The target was a Gfo/Idh/MocA family oxidoreductase from Lactobacillaceae, possibly a single domain of it.

Target sequence: MKKIKIGLIGLGRIGKMHLQNLANLRDLFEVTAICDPYSAELVELAKQFNISYTTKDYRELLKRPDVEAVAIASATNTHAEIIMAAARAKKNIMCEKPIDTDVARIKEVLKVVAITT

Starting nanobody, numbered sequentially along the chain: QVQLQESGGGLVQAGGSLRLSCAASGRTGRFIAFGWFRKAPGKEREFVAAISWSSGSTYYADSVKGRFAFSRDNAKNTVYLQMNSLKPEDTAVYYCVAIALHPVTSSYYLLRPYWGQGTQVTVSS

Predicted structure:
Amino acid sequence: MKKIKIGLIGLGRIGKMHLQNLANLRDLFEVTAICDPYSAELVELAKQFNISYTTKDYRELLKRPDVEAVAIASATNTHAEIIMAAARAKKNIMCEKPIDTDVARIKEVLKVVAITT
Amino acid sequence: QVQLQESGGGLVQAGGSLRLSCAASGRTGRFIAFGWFRKAPGKEREFVAAISWSSGSTYYADSVKGRFAFSRDNAKNTVYLQMNSLKPEDTAVYYCVAIALHPVTSSYYLLRPYWGQGTQVTVSS
Repeated sequence: MKKIKIGLIGLGRIGKMHLQNLANLRDLFEVTAICDPYSAELVELAKQFNISYTTKDYRELLKRPDVEAVAIASATNTHAEIIMAAARAKKNIMCEKPIDTDVARIKEVLKVVAITT
Repeated sequence: QVQLQESGGGLVQAGGSLRLSCAASGRTGRFIAFGWFRKAPGKEREFVAAISWSSGSTYYADSVKGRFAFSRDNAKNTVYLQMNSLKPEDTAVYYCVAIALHPVTSSYYLLRPYWGQGTQVTVSS
């Protein structure tokens, strides 16, 4: 069975939890890229989990051909923006919880997601 | 897999009203939002309206604001678009779209859009 190749965006406490969870599910997932704009731990986490690509900018992660889906663990107020960018890059979006999209962004999220998928 | 069934389209005189329905069926995750888009000949597909599934908040394209009302019935997995004061410019195939979360595991979901097949609305002058 082919693993889903994941780029993980956000490596705060919740993001690190997801990194470990996805790594524990190796039959289903392969984490190929990680991203955090506050990068003190990126290189060390990449070594620990044998991840080949790191970046501070999620837009660079979205350019990767070995990222098929993105998991978004950044601050909630960034989720709609990142969802729209991922959809434009033709990446699937994976989440643990319903995405909390503020009222001002739901029209834009629907427009971008519906058109690009 | 989610399936969307639109209904309520048809032919109506300018100034008239129609009510579109979109019923969701099949194995579903969790709905986030529903929307209506429309496609007229020679034009690109255009956003009409959206509704948040959790809050019920609605959004409209400027061209329909004040004339169209979007509502939901969570118990029936159905949304409605009440279209009043219809104009010939509203003539189009209307498409329902749902955004849902689909489980990959007990903890992880994929976000996916689902489209209906469309219902024709024709407004005669």

All structures and binding outcomes here were computed, not measured.

The first candidate combined S52D in CDR2 with Y108F and P113F in CDR3. Ser52 had grazed target Ile106, and Pro113 had rested on target Val113 and Thr117. Tyr108 had hydrogen-bonded to target His18 and packed among residues including Leu22, Phe29 and Met94. Computed against the starting design, the outcome was positive for binding, and all three mutations were kept. Asp52 met target Val103, Phe113 lay on target Val109 and Val113, and Phe108 lost the hydrogen bond but reached target Ala71 and Cys95. Better nonpolar packing may explain the gain, though no mutation could be credited alone.

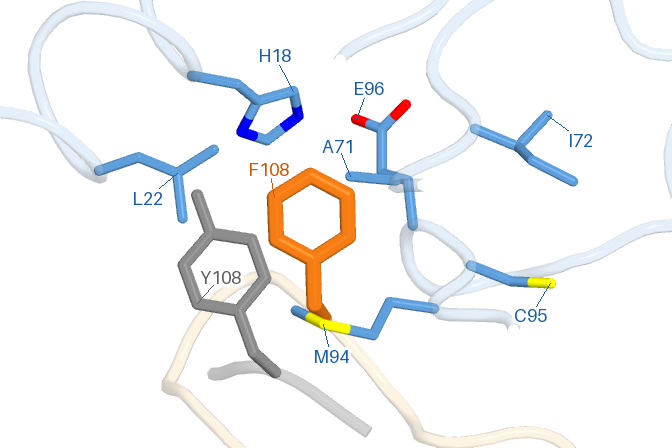
Y108F near target His18, Ala71 and Met94, with the old side chain gray, the new one orange and target residues blue. Dashes in these pictures mark polar contacts in a single prediction; some don't hold up in repeat predictions, and the text doesn't count them.

Next came L111P in CDR3, where leucine had packed on target Ile93 and Cys95 and formed a backbone-to-backbone hydrogen bond with Ile93. After this mutation, predicted affinity was far lower than for the best design so far. The model could not place the nanobody with confidence. Proline has no backbone NH and restricts the chain, so it probably disrupted pairing with the target strand.

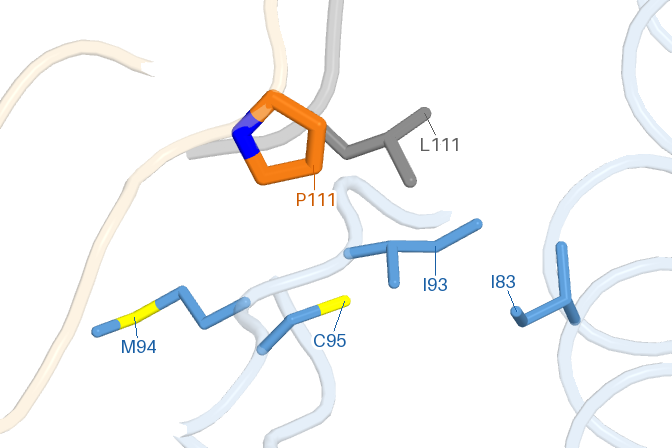
L111P beside target Ile83, Ile93 and Cys95.

Another candidate joined S106P to the reversions F108Y and F113P. Ser106 had only brushed target Lys97, while Phe108 had sat between target His18 and the strands, and Phe113 on target Val109 and Val113. As modeled, the combination appeared to impair binding severely. Pro106 made no stable contact, Tyr108 regained its bond to target His18 but left Ala71 and Cys95, and Pro113 kept only target Val113. Losing the phenylalanines was a plausible cause, but their effects were not separated from that of Pro106.

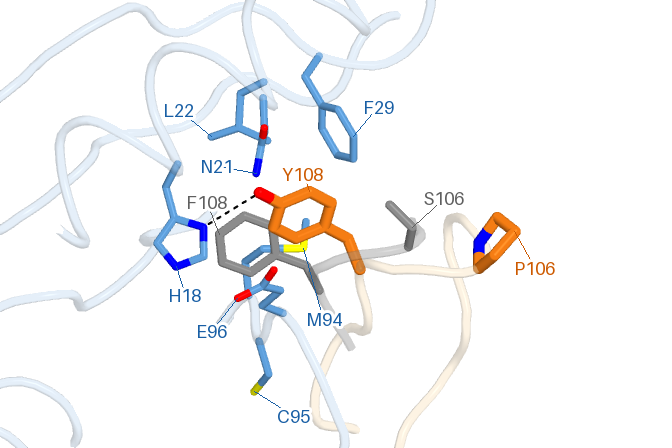
F108Y and S106P, with target His18, Asn21, Phe29 and Met94.

Y59S shortened a CDR2 side chain that had packed on Val103, in a target helix. Per the model, binding moved upward, and the candidate became the best design so far. Ser59 still touched target Val103, binder Ser57 joined it there, and Phe108 gained target Ala73. Removing the bulky ring may have let CDR2 settle more comfortably against the helix.

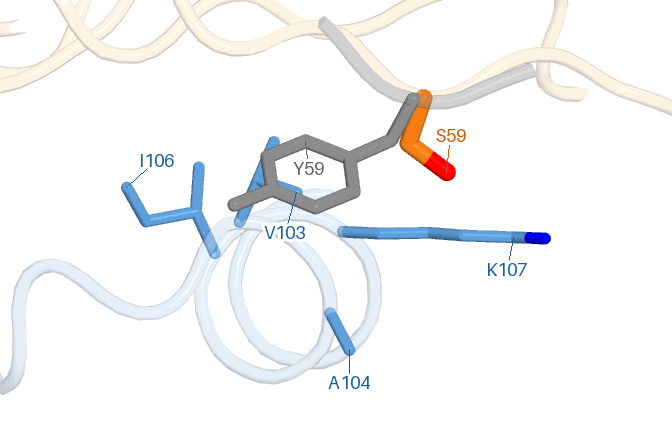
Y59S beside target Val103, Ile106 and Lys107.

In CDR1, I32K replaced an isoleucine that had leaned on Ile99 in a target loop. The model expected binding to rise sharply, and the mutation was carried forward. Lys32 hydrogen-bonded to the backbone of target Ile99 and Thr101 and packed on target Thr101 and Ile106. In CDR3, Ser106 and Ser107 also gained backbone hydrogen bonds to target Lys97. Lysine's long chain probably brought its amine within reach of exposed carbonyls, anchoring the loop in a way isoleucine could not.

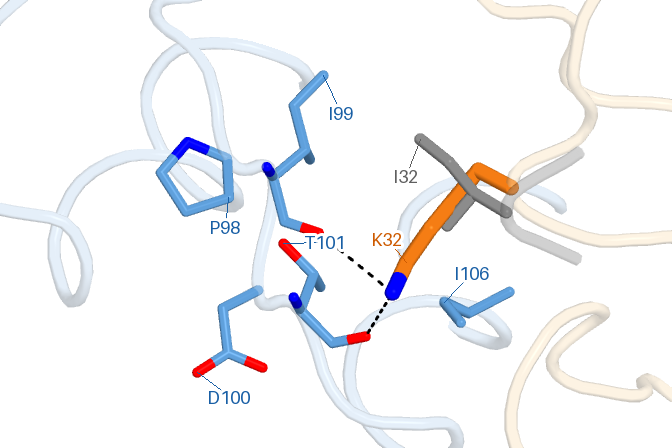
I32K beside target Ile99, Thr101 and Ile106.

K32T, S59D and I99Y were then tried together. Lys32 had held the target loop, Ser59 had touched target Val103, and the binder's Ile99, in CDR3, had packed on target Leu110. Swapped into the best design so far, the set greatly impaired predicted binding. Thr32 kept target Ile106 but lost the loop hydrogen bonds, and Tyr99 made only glancing contacts. Asp59 formed a salt bridge with target Lys107, which evidently did not compensate. The missing lysine was a likely contributor, although it was not tested separately.

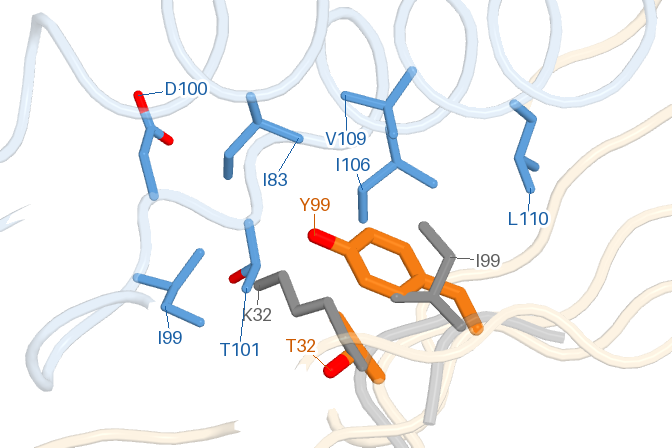
K32T and I99Y, with target Ile99, Thr101, Ile106 and Leu110.

L111W enlarged the leucine that by then packed on target Ile83, Ile93 and Ile99 and paired with the Ile93 backbone. Computed against the best design so far, the outcome was strongly negative for binding. Trp111 kept those interactions and added target Cys95 and Ile106. Elsewhere, however, Lys32 lost its hydrogen bond to target Ile99, and framework Trp115 lost one to target Thr117. The indole was probably too large to fit without displacing other parts of the interface.

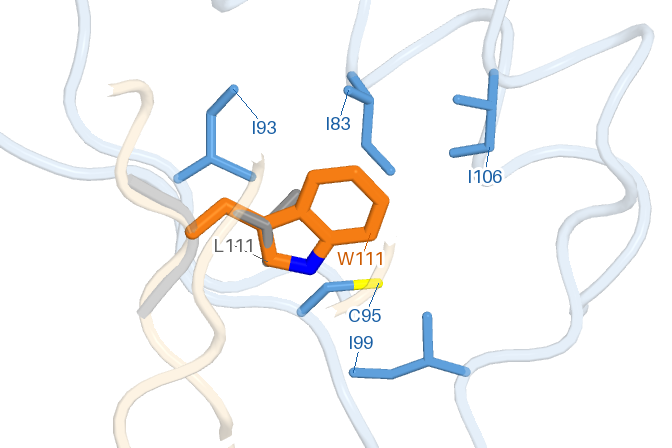
L111W among target Ile83, Ile93, Cys95, Ile99 and Ile106.

S106P was also tried alone, at a serine whose backbone now hydrogen-bonded to target Lys97. Predicted affinity was about the same afterward, and the serine stayed. Pro106 retained the bond, which suggested that it ran through the binder's carbonyl and needed no particular side chain.

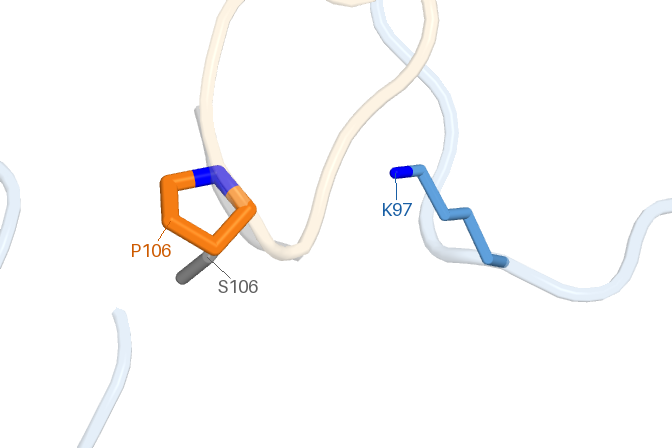
S106P beside target Lys97.

One candidate spread F34V, T58S and V104I across the three CDRs. Phe34 and Thr58 had been in marginal contact with target Leu110 and Val103, respectively, and Val104 had packed on target Met94. In the model, these mutations appeared to weaken binding greatly. Val34 and Ile104 kept the same partners, while Ser58 had no consistent one. Lys32 lost its bond to the target Thr101 backbone, and binder Ala33 left target Ile106. The small local differences explained little, though Phe34 may have supported the shape of CDR1 from inside the fold.

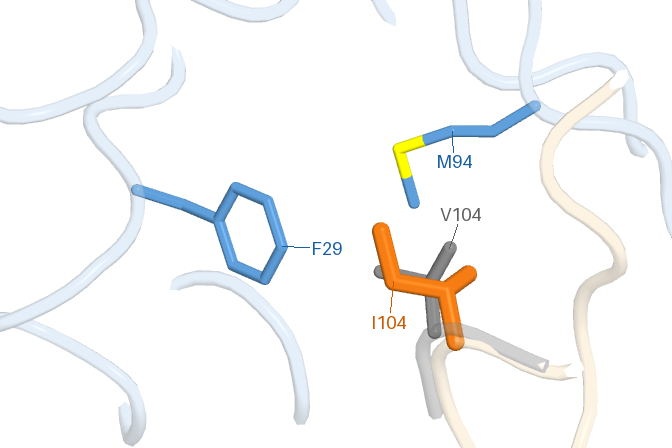
V104I near target Phe29 and Met94.

G35R put a long, charged side chain at a CDR1 glycine that had just reached target Leu110. Per the model, binding moved steeply downward. Arg35 hydrogen-bonded to the backbone of target Leu110 and packed on target Val113 and Ala114, but the nanobody shifted and Lys32 lost its hydrogen bonds to the target loop. There was probably no room for arginine against the helix in the original pose.

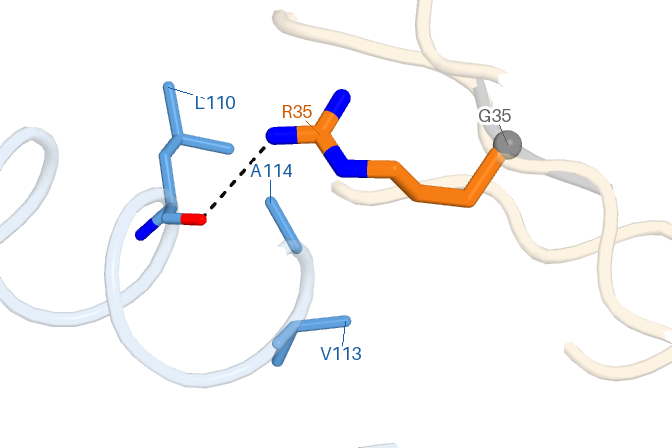
G35R near target Leu110, Val113 and Ala114, with the old binder overlaid on the new pose.

F108E replaced the ring that had packed on target His18, Ala71, Ala73, Met94, Cys95 and Glu96. For this mutation, the model expected binding to fall a long way. Glu108 hydrogen-bonded to target His18 but packed only there and on Met94, and binder Tyr109 and Leu111 both lost target Ile99. A carboxylate likely suited this largely nonpolar pocket poorly, especially near the target's own Glu96.

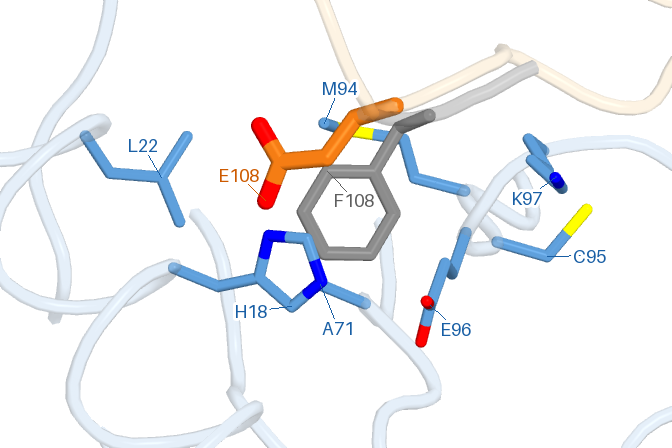
F108E among target His18, Ala71, Met94 and Glu96.

F108Y added just a hydroxyl to the same ring, in its pocket between target His18 and the strands. Swapped into the best design so far, it markedly impaired modeled binding. Tyr108 hydrogen-bonded to target His18 and Asn21 and reached Leu22 and Leu25, but gave up Ala71, Ala73 and Cys95. Lys32 also lost its bond to the target Thr101 backbone. The hydroxyl seemed to draw the ring away from the strands, and as with glutamate, polar bonds did not make up for the lost packing.

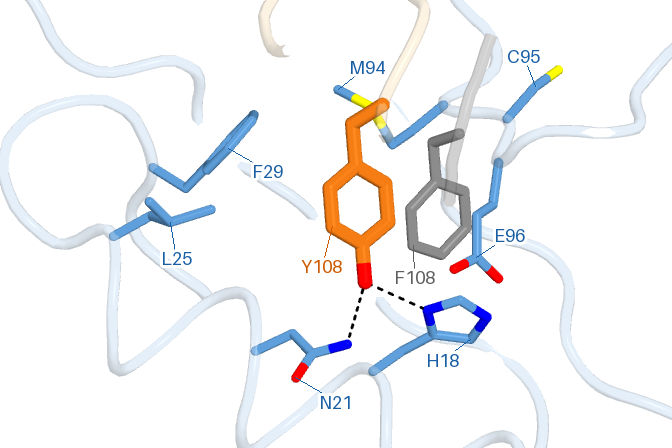
F108Y among target His18, Asn21, Leu25 and Met94.

S106E placed a negative charge at the serine that bonded through its backbone to target Lys97. Computed against the best design so far, the outcome was essentially flat for binding, and the mutation was not kept. Glu106 preserved the backbone bond but formed no salt bridge with the lysine. As with proline, the side chain seemed to matter little.

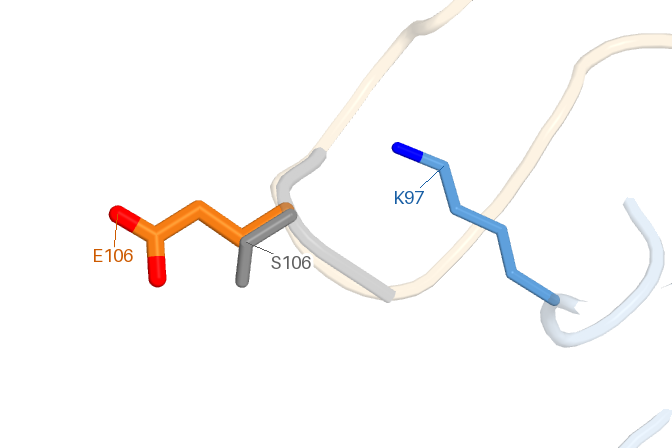
S106E beside target Lys97.

A further candidate combined L101I, S107E and L111Y in CDR3. Leu101 had packed on target Ile99, Ser107 had paired with the target Lys97 backbone, and Leu111 had sat among the target's isoleucines. After these mutations, predicted affinity was much lower. No reliable pose emerged, so there were no contacts to interpret. Crowding by Tyr111 would fit the tryptophan result, but either of the other mutations could have contributed.

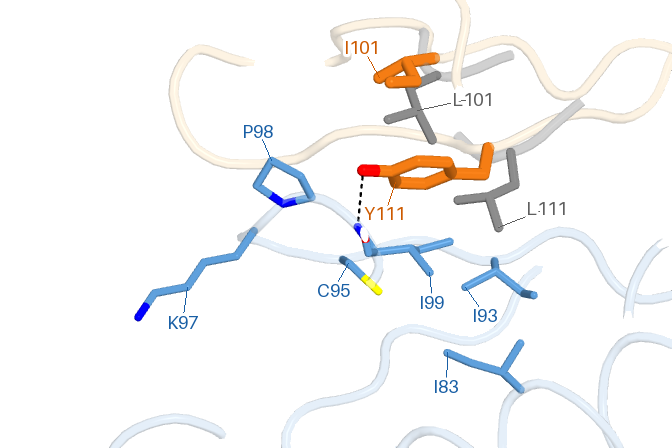
L111Y and L101I, with target Ile83, Ile93, Lys97 and Ile99.

S107D on its own altered the serine paired with the backbone of target Lys97. As modeled, it appeared to leave binding largely unaffected, and serine was retained. Asp107 kept the backbone bond and also touched target His18. The main chain probably supplied most of what this position contributed.

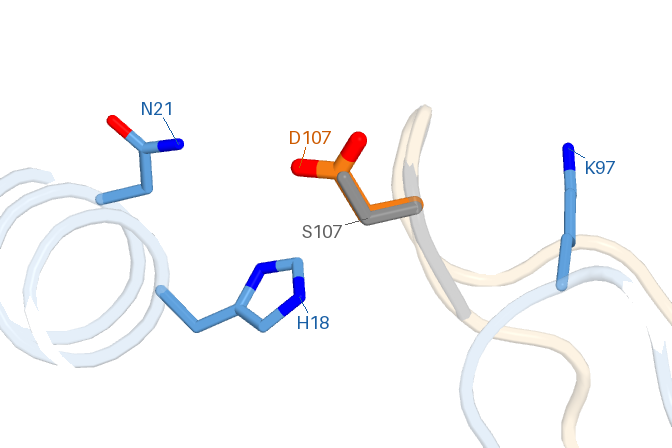
S107D near target His18, Asn21 and Lys97.

S59Y, S107Y and F113P were tested as a group. Ser59 had touched target Val103, Ser107 had bonded to target Lys97, and Phe113 had packed on target Ile93 and Val113. Per the model, binding moved far downward. Tyr59 stayed on target Val103, and Tyr107 kept its backbone bond while adding target Met17 and His18. Pro113 traded target Ile93 for Thr117, and framework Phe37 and Trp115 lost some packing on the helix. Undoing the favorable Y59S probably cost something, but each mutation's share remained unknown.

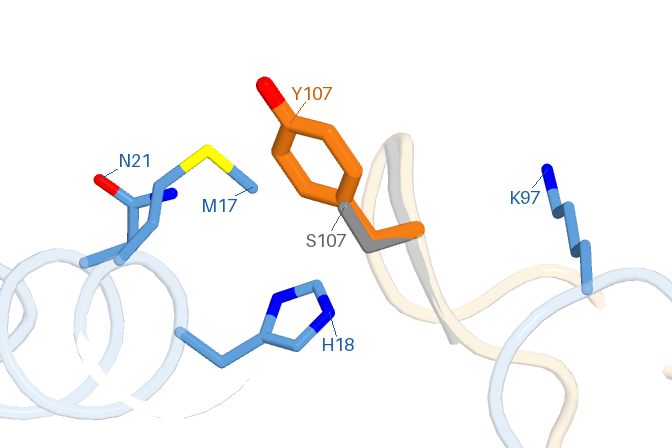
S107Y near target Met17, His18 and Lys97.

The best design overall carried I32K, S52D, Y59S, Y108F and P113F. It had a confidently modeled interface and was predicted to bind far better than the starting nanobody.

Final sequence: QVQLQESGGGLVQAGGSLRLSCAASGRTGRFKAFGWFRKAPGKEREFVAAIDWSSGSTSYADSVKGRFAFSRDNAKNTVYLQMNSLKPEDTAVYYCVAIALHPVTSSFYLLRFYWGQGTQVTVSS

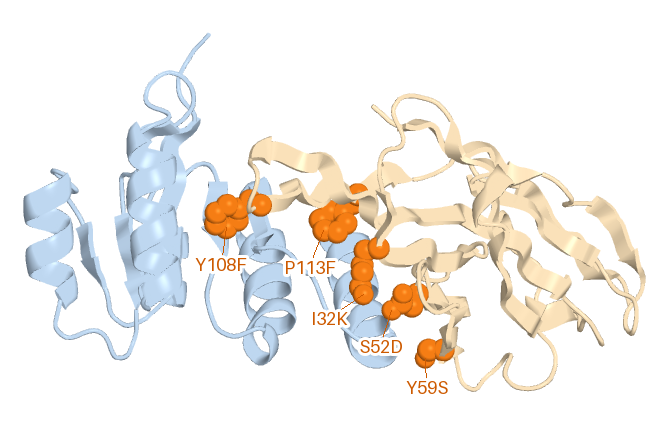
The final complex, with the target pale blue, the binder pale orange and side chains that differ from the start as orange spheres.

For this target, the predictions favored a CDR3 whose backbone paired with target Ile93, Cys95 and Lys97 through binder Leu111, Tyr109 and Ser107. Position 108 did best with a nonpolar aromatic ring between target His18 and the strands, and position 111 with a medium aliphatic side chain among the target's isoleucines. Position 32 favored lysine, a long hydrogen-bond donor that reached the backbone of target Ile99 and Thr101.

Along the target helix from Val103 to Ala114, the favored design had a small serine at 59 and glycine at 35, with nonpolar cover from binder Phe37, Phe47, Ile99, Phe113 and Trp115. Asp52 and Phe113 were never assessed individually. Position 106 tolerated proline or glutamate, and 107 tolerated aspartate.

The predictions argued against proline or a large ring at 111, tyrosine or glutamate at 108, and arginine at 35. Added contacts often came with weaker predicted binding when they disturbed the packing of Phe108 or the hold of Lys32 on the target loop.